# Antibody variants against a DUF3343 domain-containing protein

The target is a DUF3343 domain-containing protein from Eubacteriales.

Target sequence: MMMGKPVILLSSVTYAMKGRDLLLRQGLRAYVERIPPSNTSGCGYGLYVPRGAEEAQRILSENGIKILGRLEQETAL

Starting antibody Fv, numbered sequentially along each chain: VH: EVQLVQSGAEVKKPGASVKVSCKASGYNSPLKLVHWVRQAPGQGLEWIGYISLKRRKITYARKFQGRVTMTADTSTSTVYMELSSLRSEDTAVYYCARYVRRGDYLEPYWGQGTLVTVSS VL: DVQVTQSPSSLSASVGDRVTITCRSSQSLLNEDDLNILSWYLHKPGKAPQLLIYEADYRLSGVPDRFSGSGSGTDFTLTISSLQPEDFATYYCQQSEEVPLTFGQGTKVEIK

Backbone model:
């Protein structure tokens, strides 16, 4: 699969699981993803939201879940 | 505005090679993955392959393997597609394209096209 | 290789008509995230292909809402609810679930 993944970066697995459950209740598909370490962040967790990542970020922020950033990849198509 | 600018039209003889360039213009858009697609007169669209600069991966459609080479010059934000052993059926408009996901939507960017004419 | 086959190859229609084009894939295009990795393009001579719909049913920003996509797995449909003069063009589906990426053979929509 060549499509990019819109992943919302979170601080912990606990927040990722809470965020996932919150988003599912709001009708958004979300999956917990473990993020390998990078030069600017250590090993972490995120939420993959196939569609609706901007709305997901709004919902998470409004419910006190801190968002560290967004990981998006250039898609093959 | 157009974000991909291709090199100009070319006329080639059978057996020659052609190298088409595709340069990103504008700010904040370094090339990461670029597709090449062509259309011969009266024919459908045909995917040639892609080059991924981030993954350092190049993939060609089977039809073009052995005749196509894709390269990049990151210092100039330019990718190249070279097609060798040209035949008359390679006459086509060649396009480069990239797709950028911004938030919840996809933004396609296509070059203006490069006409390559192969004639005896 | 995954093949995609369009139907019909051509059609004649009048402004205001409802137009339906189908695309059938030799393999399922549903990915691990339950997205169908199929796109629809509009192409006019002398212009670059124009992406209309991706992920089977997600309309690109700026594409009129008369264009809609549907389907899942191997069977997909592009619908133009009320054909406009600018819609006379050739339409292509393209799968991008697996390399090599492949286009359908095209459907030419001509003025009746």
């Amino acid at each position: 699969m060549m499509m990019g993944k819109p992943v919302i970066l979170l601080s912990s697995v606990t927040y990722a699981m809470k965020g996932r459950d919150l988003l599912l209740r709001q009708g958004l598909r979300a999956y917990v993803e473990r993020i390998p370490p990078s030069n600017t962040s250590g090993c972490g967790y995120g939420l993959y939201v196939p569609r609706g990542a901007e709305e997901a970020q709004r919902i998470l922020s409004e419910n006190g879940i801190k968002i560290l950033g967004r990981l998006e990849q250039e898609t093959a198509l | 505005e157009v974000q991909l600018v291709q090199s100009g039209a070319e006329v080639k003889k059978p057996g020659a090679s052609v190298k088409v360039s595709c340069k990103a213009s504008g700010y904040n858009s370094p090339l990461k993955l670029v597709h090449w697609v062509r259309q011969a007169p009266g024919q459908g669209l045909e995917w040639i392959g892609y080059i991924s600069l981030k993954r350092r991966k190049i993939t060609y459609a089977r039809k073009f393997q052995g005749r196509v080479t894709m390269t990049a010059d990151t210092s100039t934000s330019t990718v190249y597609m070279e097609l060798s052993s040209l035949r008359s059926e390679d006459t086509a408009v060649y396009y480069c394209a990239r797709y950028v996901r911004r938030g919840d939507y996809l933004e396609p960017y296509w070059g203006q096209g490069t006409l390559v004419t192969v004639s005896s | 290789d995954v093949q995609v086959t369009q139907s019909p190859s051509s059609l004649s229609a009048s402004v205001g008509d409802r137009v339906t084009i189908t695309c059938r894939s030799s393999q399922s295009l549903l990915n691990e995230d339950d997205l169908n990795i199929l796109s629809w393009y509009l192409h006019k001579p002398g212009k670059a292909p124009q992406l209309l719909i991706y992920e089977a049913d997600y309309r690109l920003s700026g594409v009129p809402d008369r264009f809609s996509g549907s389907g899942s797995g191997t069977d997909f449909t592009l619908t133009i609810s009320s054909l406009q003069p600018e819609d006379f063009a050739t339409y292509y589906c393209q799968q991008s679930e697996e390399v090599p990426l492949t286009f359908g053979q095209g459907t030419k929509v001509e003025i009746k």

Every structure and effect described here comes from computation, with nothing measured in a laboratory.

## Variant 1

Does heavy Tyr99 to Phe hurt binding?

Prediction: No, binding is essentially unchanged. The mutation removes a hydroxyl from CDR-H3 and keeps the aromatic ring. Neither version can be placed reliably on the target, so contacts offer no explanation. The starting design remains the template, the best design so far and the one on which the next variant is built.

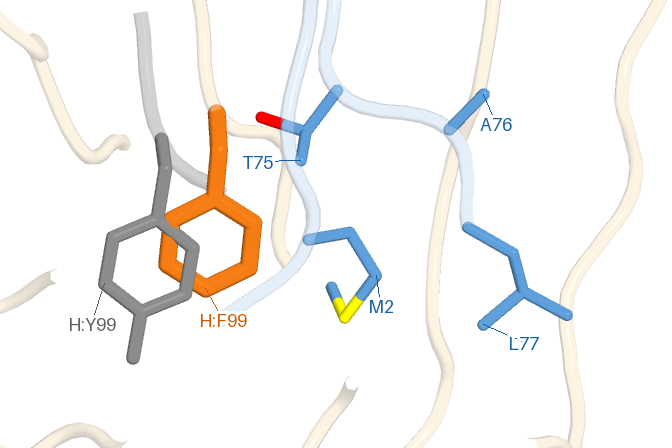
Heavy Tyr99 to Phe, with the old side chain in gray, the new one in orange, and target Met2, Thr75, Ala76 and Leu77 in blue. Throughout, dashed lines are the polar contacts of just the one model drawn; the description keeps to bonds found in a majority of the models.

## Variant 2

How would you characterise the effect of heavy Leu33 to His together with light Leu35 to Trp?

Prediction: Unfavourable; binding is expected to suffer. CDR-H1 trades a hydrophobic side chain for a polar ring, and CDR-L1 gains bulk. The binding geometry is uncertain before and after, and neither mutation can be blamed individually. Both are dropped.

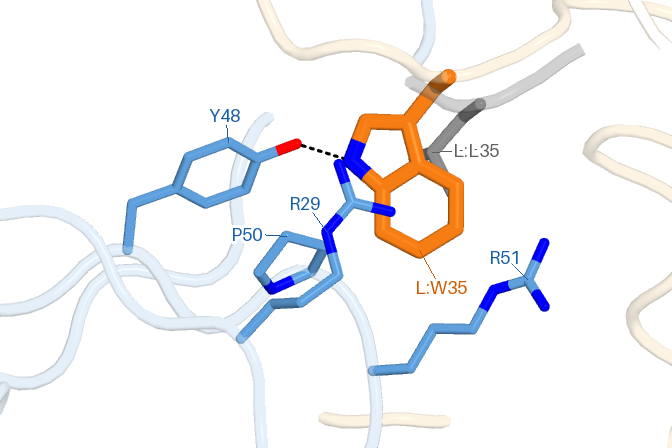
Light Leu35 to Trp, shown with target Arg29, Tyr48, Pro50 and Arg51.

## Variant 3

Is the combination of heavy Lys32 to His, light Asp57 to Glu and light Tyr58 to Glu neutral for binding?

Prediction: No, it is detrimental. CDR-H1 largely loses a positive charge, while CDR-L2 lengthens one acid and gains another in place of a ring. Without a dependable model of either complex, the cause stays open. The template is unchanged.

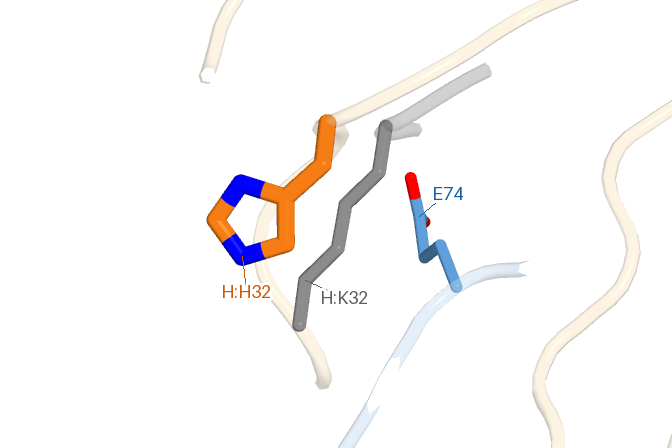
Heavy Lys32 to His, shown with target Glu74.

## Variant 4

Does heavy Arg55 to Gly weaken binding?

Prediction: No, modelled binding stays about the same. CDR-H2 loses a long, charged side chain and gains backbone freedom, but the antibody still has no well-defined position on the target. The mutation is not kept.

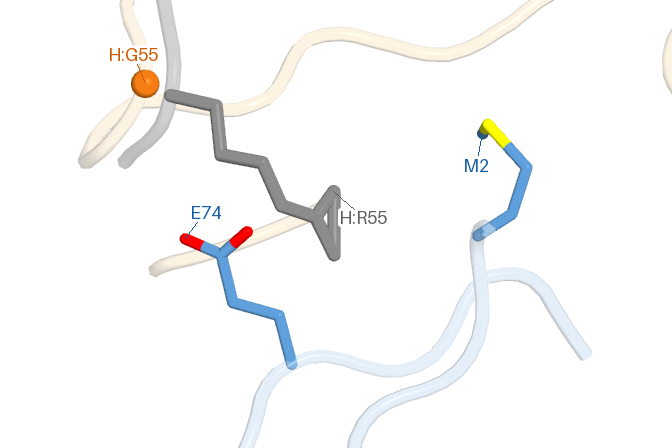
Heavy Arg55 to Gly, shown with target Met2 and Glu74.

## Variant 5

What effect does light Asp33 to Tyr have on binding?

Prediction: Strongly favourable; computed binding improves greatly. The template has no reliable placement, whereas this variant settles into a defined one. The new CDR-L1 tyrosine hydrogen-bonds to target Lys5 and Glu33, lies against target Lys5, Tyr31 and Tyr48, and makes a backbone hydrogen bond to target Arg29.

Tyrosine plausibly suits this mixed patch because its ring can cover aromatic and aliphatic surface while its hydroxyl reaches charged groups. A short aspartate offers little such surface and might be repelled by target Glu33. This variant becomes the template.

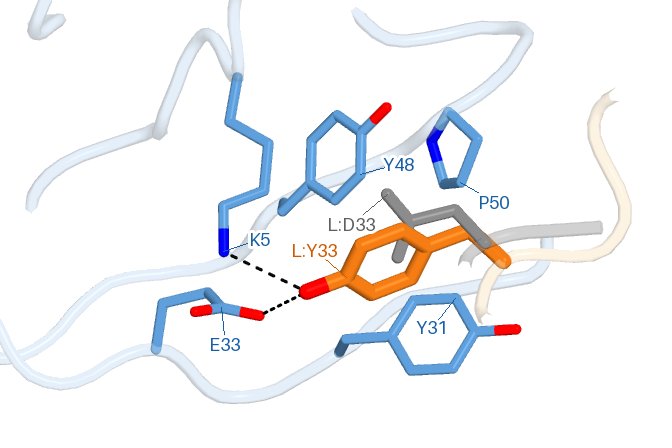
Light Asp33 to Tyr, shown with target Lys5, Tyr31, Glu33, Tyr48 and Pro50.

## Variant 6

Is heavy Arg98 to Tyr, paired with light Leu35 to Phe, a neutral change?

Prediction: No, it harms binding. Heavy Arg98 in CDR-H3 forms a salt bridge with target Glu74, whereas tyrosine finds no lasting partner. In CDR-L1, phenylalanine keeps the leucine's contacts with target Pro50 and Arg51 and adds target Arg29, but light Glu55 loses its backbone hydrogen bond to target Arg51.

Elsewhere, heavy Arg55 takes up a salt bridge with target Glu74, and heavy His35 and Tyr99 meet target Leu77 and Ala76, respectively. These gains apparently fail to repay the losses, though the two mutations cannot be judged separately. Neither is kept.

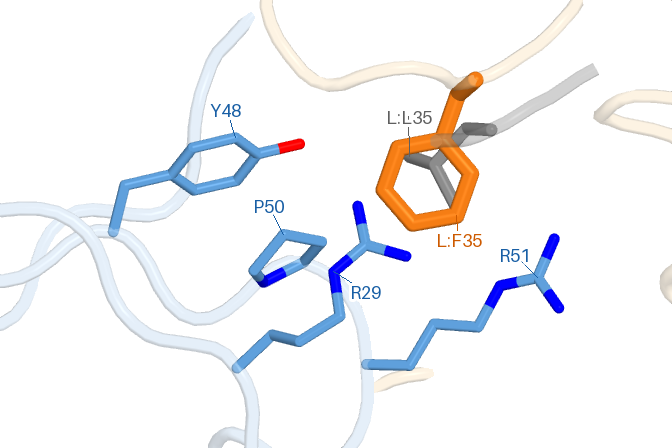
Light Leu35 to Phe, shown with target Arg29, Tyr48, Pro50 and Arg51.

## Variant 7

Do heavy Leu33 to Val, heavy Val100 to Lys and heavy Gly103 to Leu together hurt binding?

Prediction: No, they help. In CDR-H3, heavy Gly103 only grazes the target. Leucine there nestles among target Pro6, Ile8, Ala53, Glu54, Gln57 and Arg70, with a backbone hydrogen bond to target Glu72. In CDR-H1, heavy Val33 replaces the leucine's glancing contacts with a backbone hydrogen bond to target Glu74 and packing against target Thr75 and Ala76. Heavy Lys100, like the valine before it, makes only marginal contact.

Heavy His35 also meets target Leu77, while heavy Tyr99 and Asp104 gain hydrogen bonds to the backbone of target Thr75 and Glu54, respectively. Filling a partly hydrophobic hollow with leucine is an attractive explanation, but no variant isolates it. All three mutations enter the template.

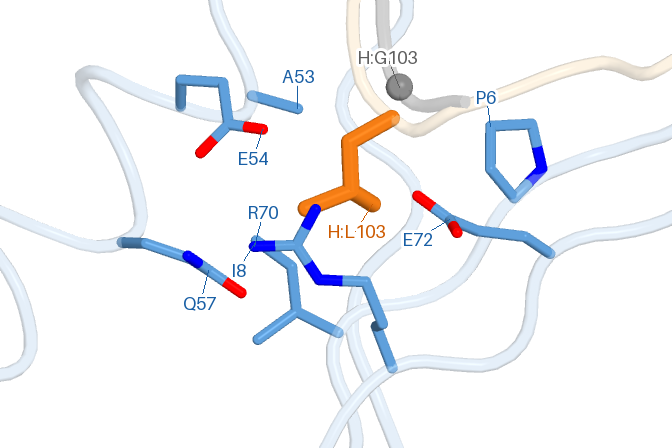
Heavy Gly103 to Leu, shown with target Pro6, Ile8, Ala53, Glu54, Gln57, Arg70 and Glu72.

## Variant 8

How does binding respond to heavy Arg55 to Met combined with light Glu55 to Tyr?

Prediction: Unfavourably; modelled binding weakens. Heavy position 55 has no persistent target contact with either side chain. Light Glu55 in CDR-L2, however, holds target Arg51 through a salt bridge and a backbone hydrogen bond. Tyrosine gives up both and merely brushes target Met3, Gly4 and Tyr48.

Light Tyr58 gains hydrogen bonds to target Arg51 and the backbone of target Pro50, apparently without compensating. The lost charge pair is the likelier cause, although the mutations are tested together. The template stands.

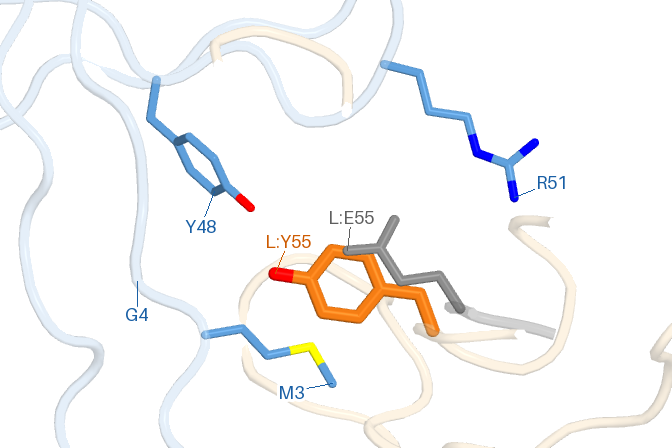
Light Glu55 to Tyr, shown with target Met3, Gly4, Tyr48 and Arg51.

## Variant 9

Is light Asp34 to Thr neutral as far as binding goes?

Prediction: Yes, it is neutral. The CDR-L1 aspartate makes only faint contact with target Arg29, and threonine forms a hydrogen bond to it. That bond may simply replace one with water, or offset the loss of a weak charge attraction. The template keeps aspartate.

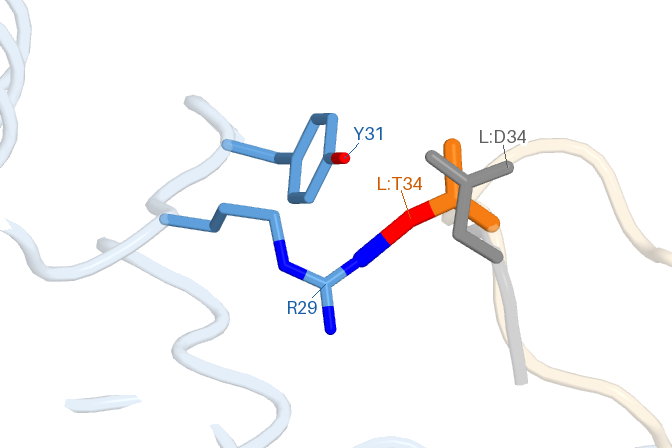
Light Asp34 to Thr, shown with target Arg29 and Tyr31.

## Variant 10

Do heavy Arg102 to Lys, heavy Asp104 to Arg and light Glu55 to Gln together impair binding?

Prediction: Yes, severely, and the complex can no longer be modelled with confidence. In the template, heavy Arg102 forms a salt bridge with target Glu72, and light Glu55 forms one with target Arg51. Heavy Asp104 in CDR-H3 hydrogen-bonds to the backbone of target Gly52, Ala53 and Glu54, at the start of a helix.

The exposed backbone NH groups at a helix's beginning suit a small acid, so arginine is probably a poor match. Glutamine removes the charge facing target Arg51, while lysine keeps its charge but alters its reach. Each mutation's share of the damage is unknown, and none is kept.

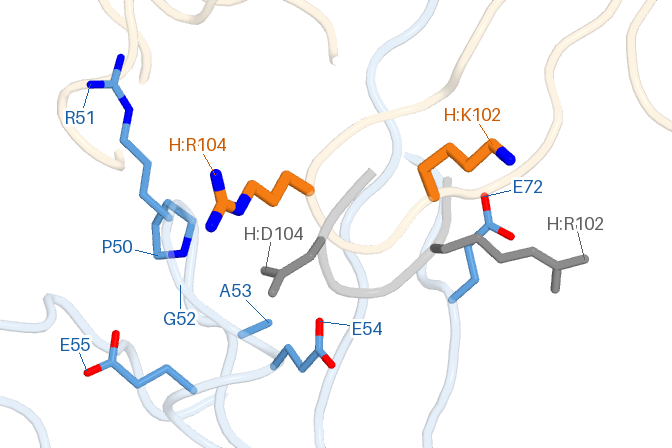
Heavy Asp104 to Arg and heavy Arg102 to Lys, shown with target Pro50 through Glu55 and Glu72.

## Variant 11

How would you characterise the effect of light Asp34 to Phe with light Val99 to Ala?

Prediction: Favourable; binding is expected to improve. Light Phe34 skims target Arg29, as the aspartate does, and also target Tyr31. Light position 99 in CDR-L3 has no sustained contact as valine or alanine. Elsewhere, heavy Val33 gains packing against target Glu74. These small shifts do not clearly explain the gain or show which mutation supplies it. Both join the template.

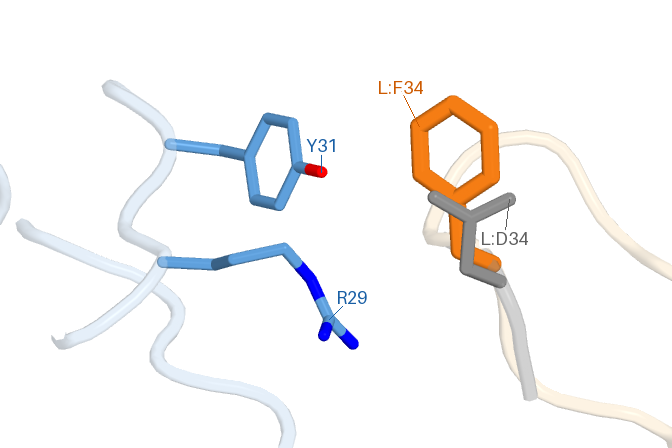
Light Asp34 to Phe, shown with target Arg29 and Tyr31.

## Variant 12

Is light Ile37 to Leu a neutral change?

Prediction: Yes, computed binding is about the same. Neither isomer engages the target consistently from this CDR-L1 position. Heavy Val33 loses its packing against target Glu74 at no evident cost, suggesting that this contact matters little alone. The template retains isoleucine.

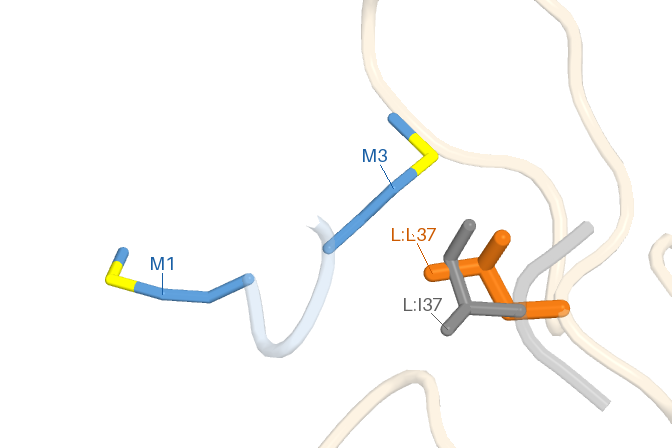
Light Ile37 to Leu, shown with target Met1 and Met3.

## Variant 13

Does heavy Lys100 to Ile, combined with heavy Arg102 to Asn, hurt binding?

Prediction: Yes, it does. Isoleucine rests against target Glu74 just as lysine does. Asparagine, though, exchanges the arginine's packing and salt bridge with target Glu72 for a hydrogen bond to target Arg70.

Heavy Tyr105 gains contact with target Glu54, but heavy Val33, Tyr99 and Leu103 lose packing against target Thr75, Leu77 and Ile8, respectively. Removing two positive charges beside an acidic strand may loosen the fit of CDR-H3. Neither mutation is carried forward.

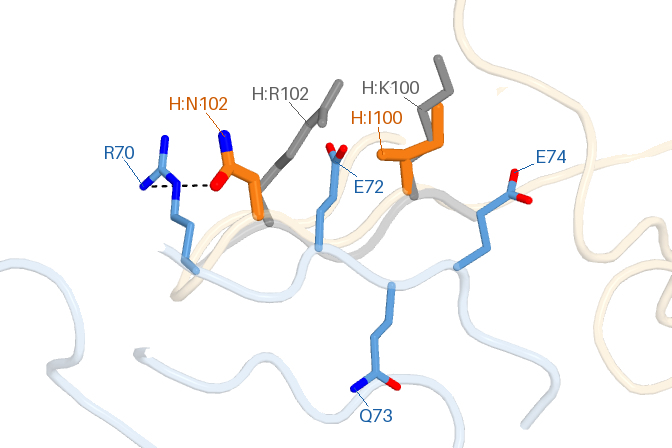
Heavy Arg102 to Asn and heavy Lys100 to Ile, shown with target Arg70, Glu72, Gln73 and Glu74.

## Variant 14

What does heavy Arg55 to Lys do to binding?

Prediction: The effect is neutral. The CDR-H2 arginine only brushes target Met1, and lysine holds no stable contact, which suggests a peripheral position. Heavy Tyr50 and light Ala99 pick up contacts with target Met2 without apparent benefit. The template is unchanged.

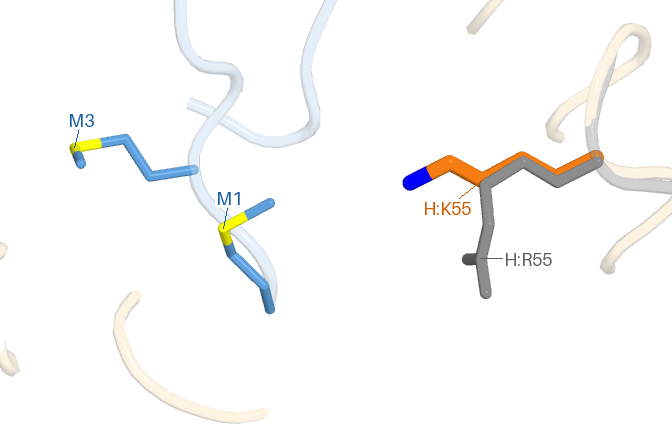
Heavy Arg55 to Lys, shown with target Met1 and Met3.

## Variant 15

Is light Asp57 to His neutral for binding?

Prediction: No, it is detrimental. The CDR-L2 aspartate forms a salt bridge with target Arg51, while histidine makes no lasting contact. Heavy Asp104 also comes close to the like-charged target Glu54. Since this mutation is tested alone, it gives the clearest reason to infer that target Arg51 favors acidic partners. The template keeps aspartate.

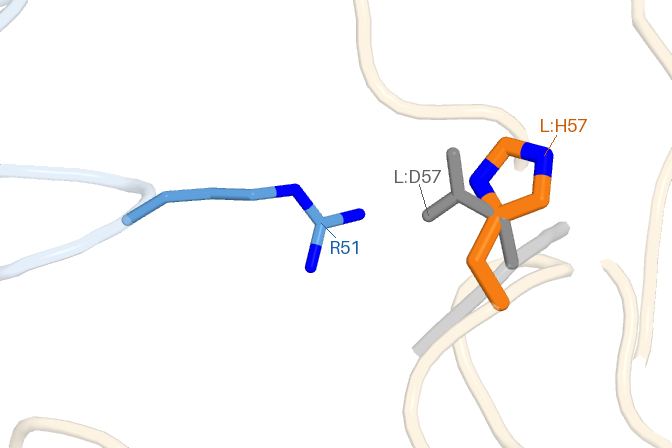
Light Asp57 to His, shown with target Arg51.

## The resulting design

The best design overall is variant 11, carrying heavy Leu33 to Val, Val100 to Lys and Gly103 to Leu, and light Asp33 to Tyr, Asp34 to Phe and Val99 to Ala. It is predicted to bind far better than the start, with moderate confidence in the modelled interface.

Final sequence: VH: EVQLVQSGAEVKKPGASVKVSCKASGYNSPLKVVHWVRQAPGQGLEWIGYISLKRRKITYARKFQGRVTMTADTSTSTVYMELSSLRSEDTAVYYCARYKRRLDYLEPYWGQGTLVTVSS VL: DVQVTQSPSSLSASVGDRVTITCRSSQSLLNEYFLNILSWYLHKPGKAPQLLIYEADYRLSGVPDRFSGSGSGTDFTLTISSLQPEDFATYYCQQSEEAPLTFGQGTKVEIK

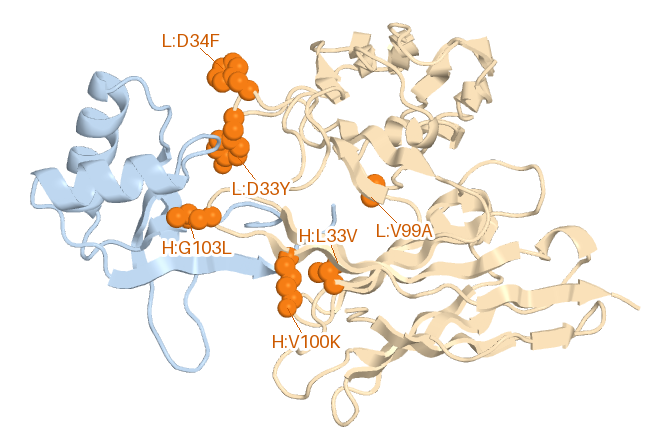
The whole final complex, with the target pale blue, the antibody pale orange and side chains that differ from the start as orange spheres.

## What this target wants from a binder

On the light chain, the predictions favor tyrosine at position 33, with a ring for target Tyr31 and Tyr48 and a hydroxyl for target Lys5 and Glu33. They also favor acids facing target Arg51, at light position 57 and probably 55.

On the heavy chain, the evidence comes largely from combined mutations. The predictions favor arginines at positions 98 and 102 opposite target Glu74 and Glu72, a hydrophobic side chain such as leucine at 103 beside target Pro6 and Ile8, and aspartate at 104 against the start of the target helix. Backbone hydrogen bonds from heavy Lys32, Val33, Tyr99 and Arg101 align the antibody with target Gln73 through Thr75.

The changes to avoid, by these predictions, are those that trade salt bridges for uncharged side chains and, more tentatively, a positive charge at heavy position 104. Substitutions tested alone at the peripheral heavy position 55 and light position 37 make little difference, and an added hydrogen bond, as with light Thr34, need not improve predicted binding.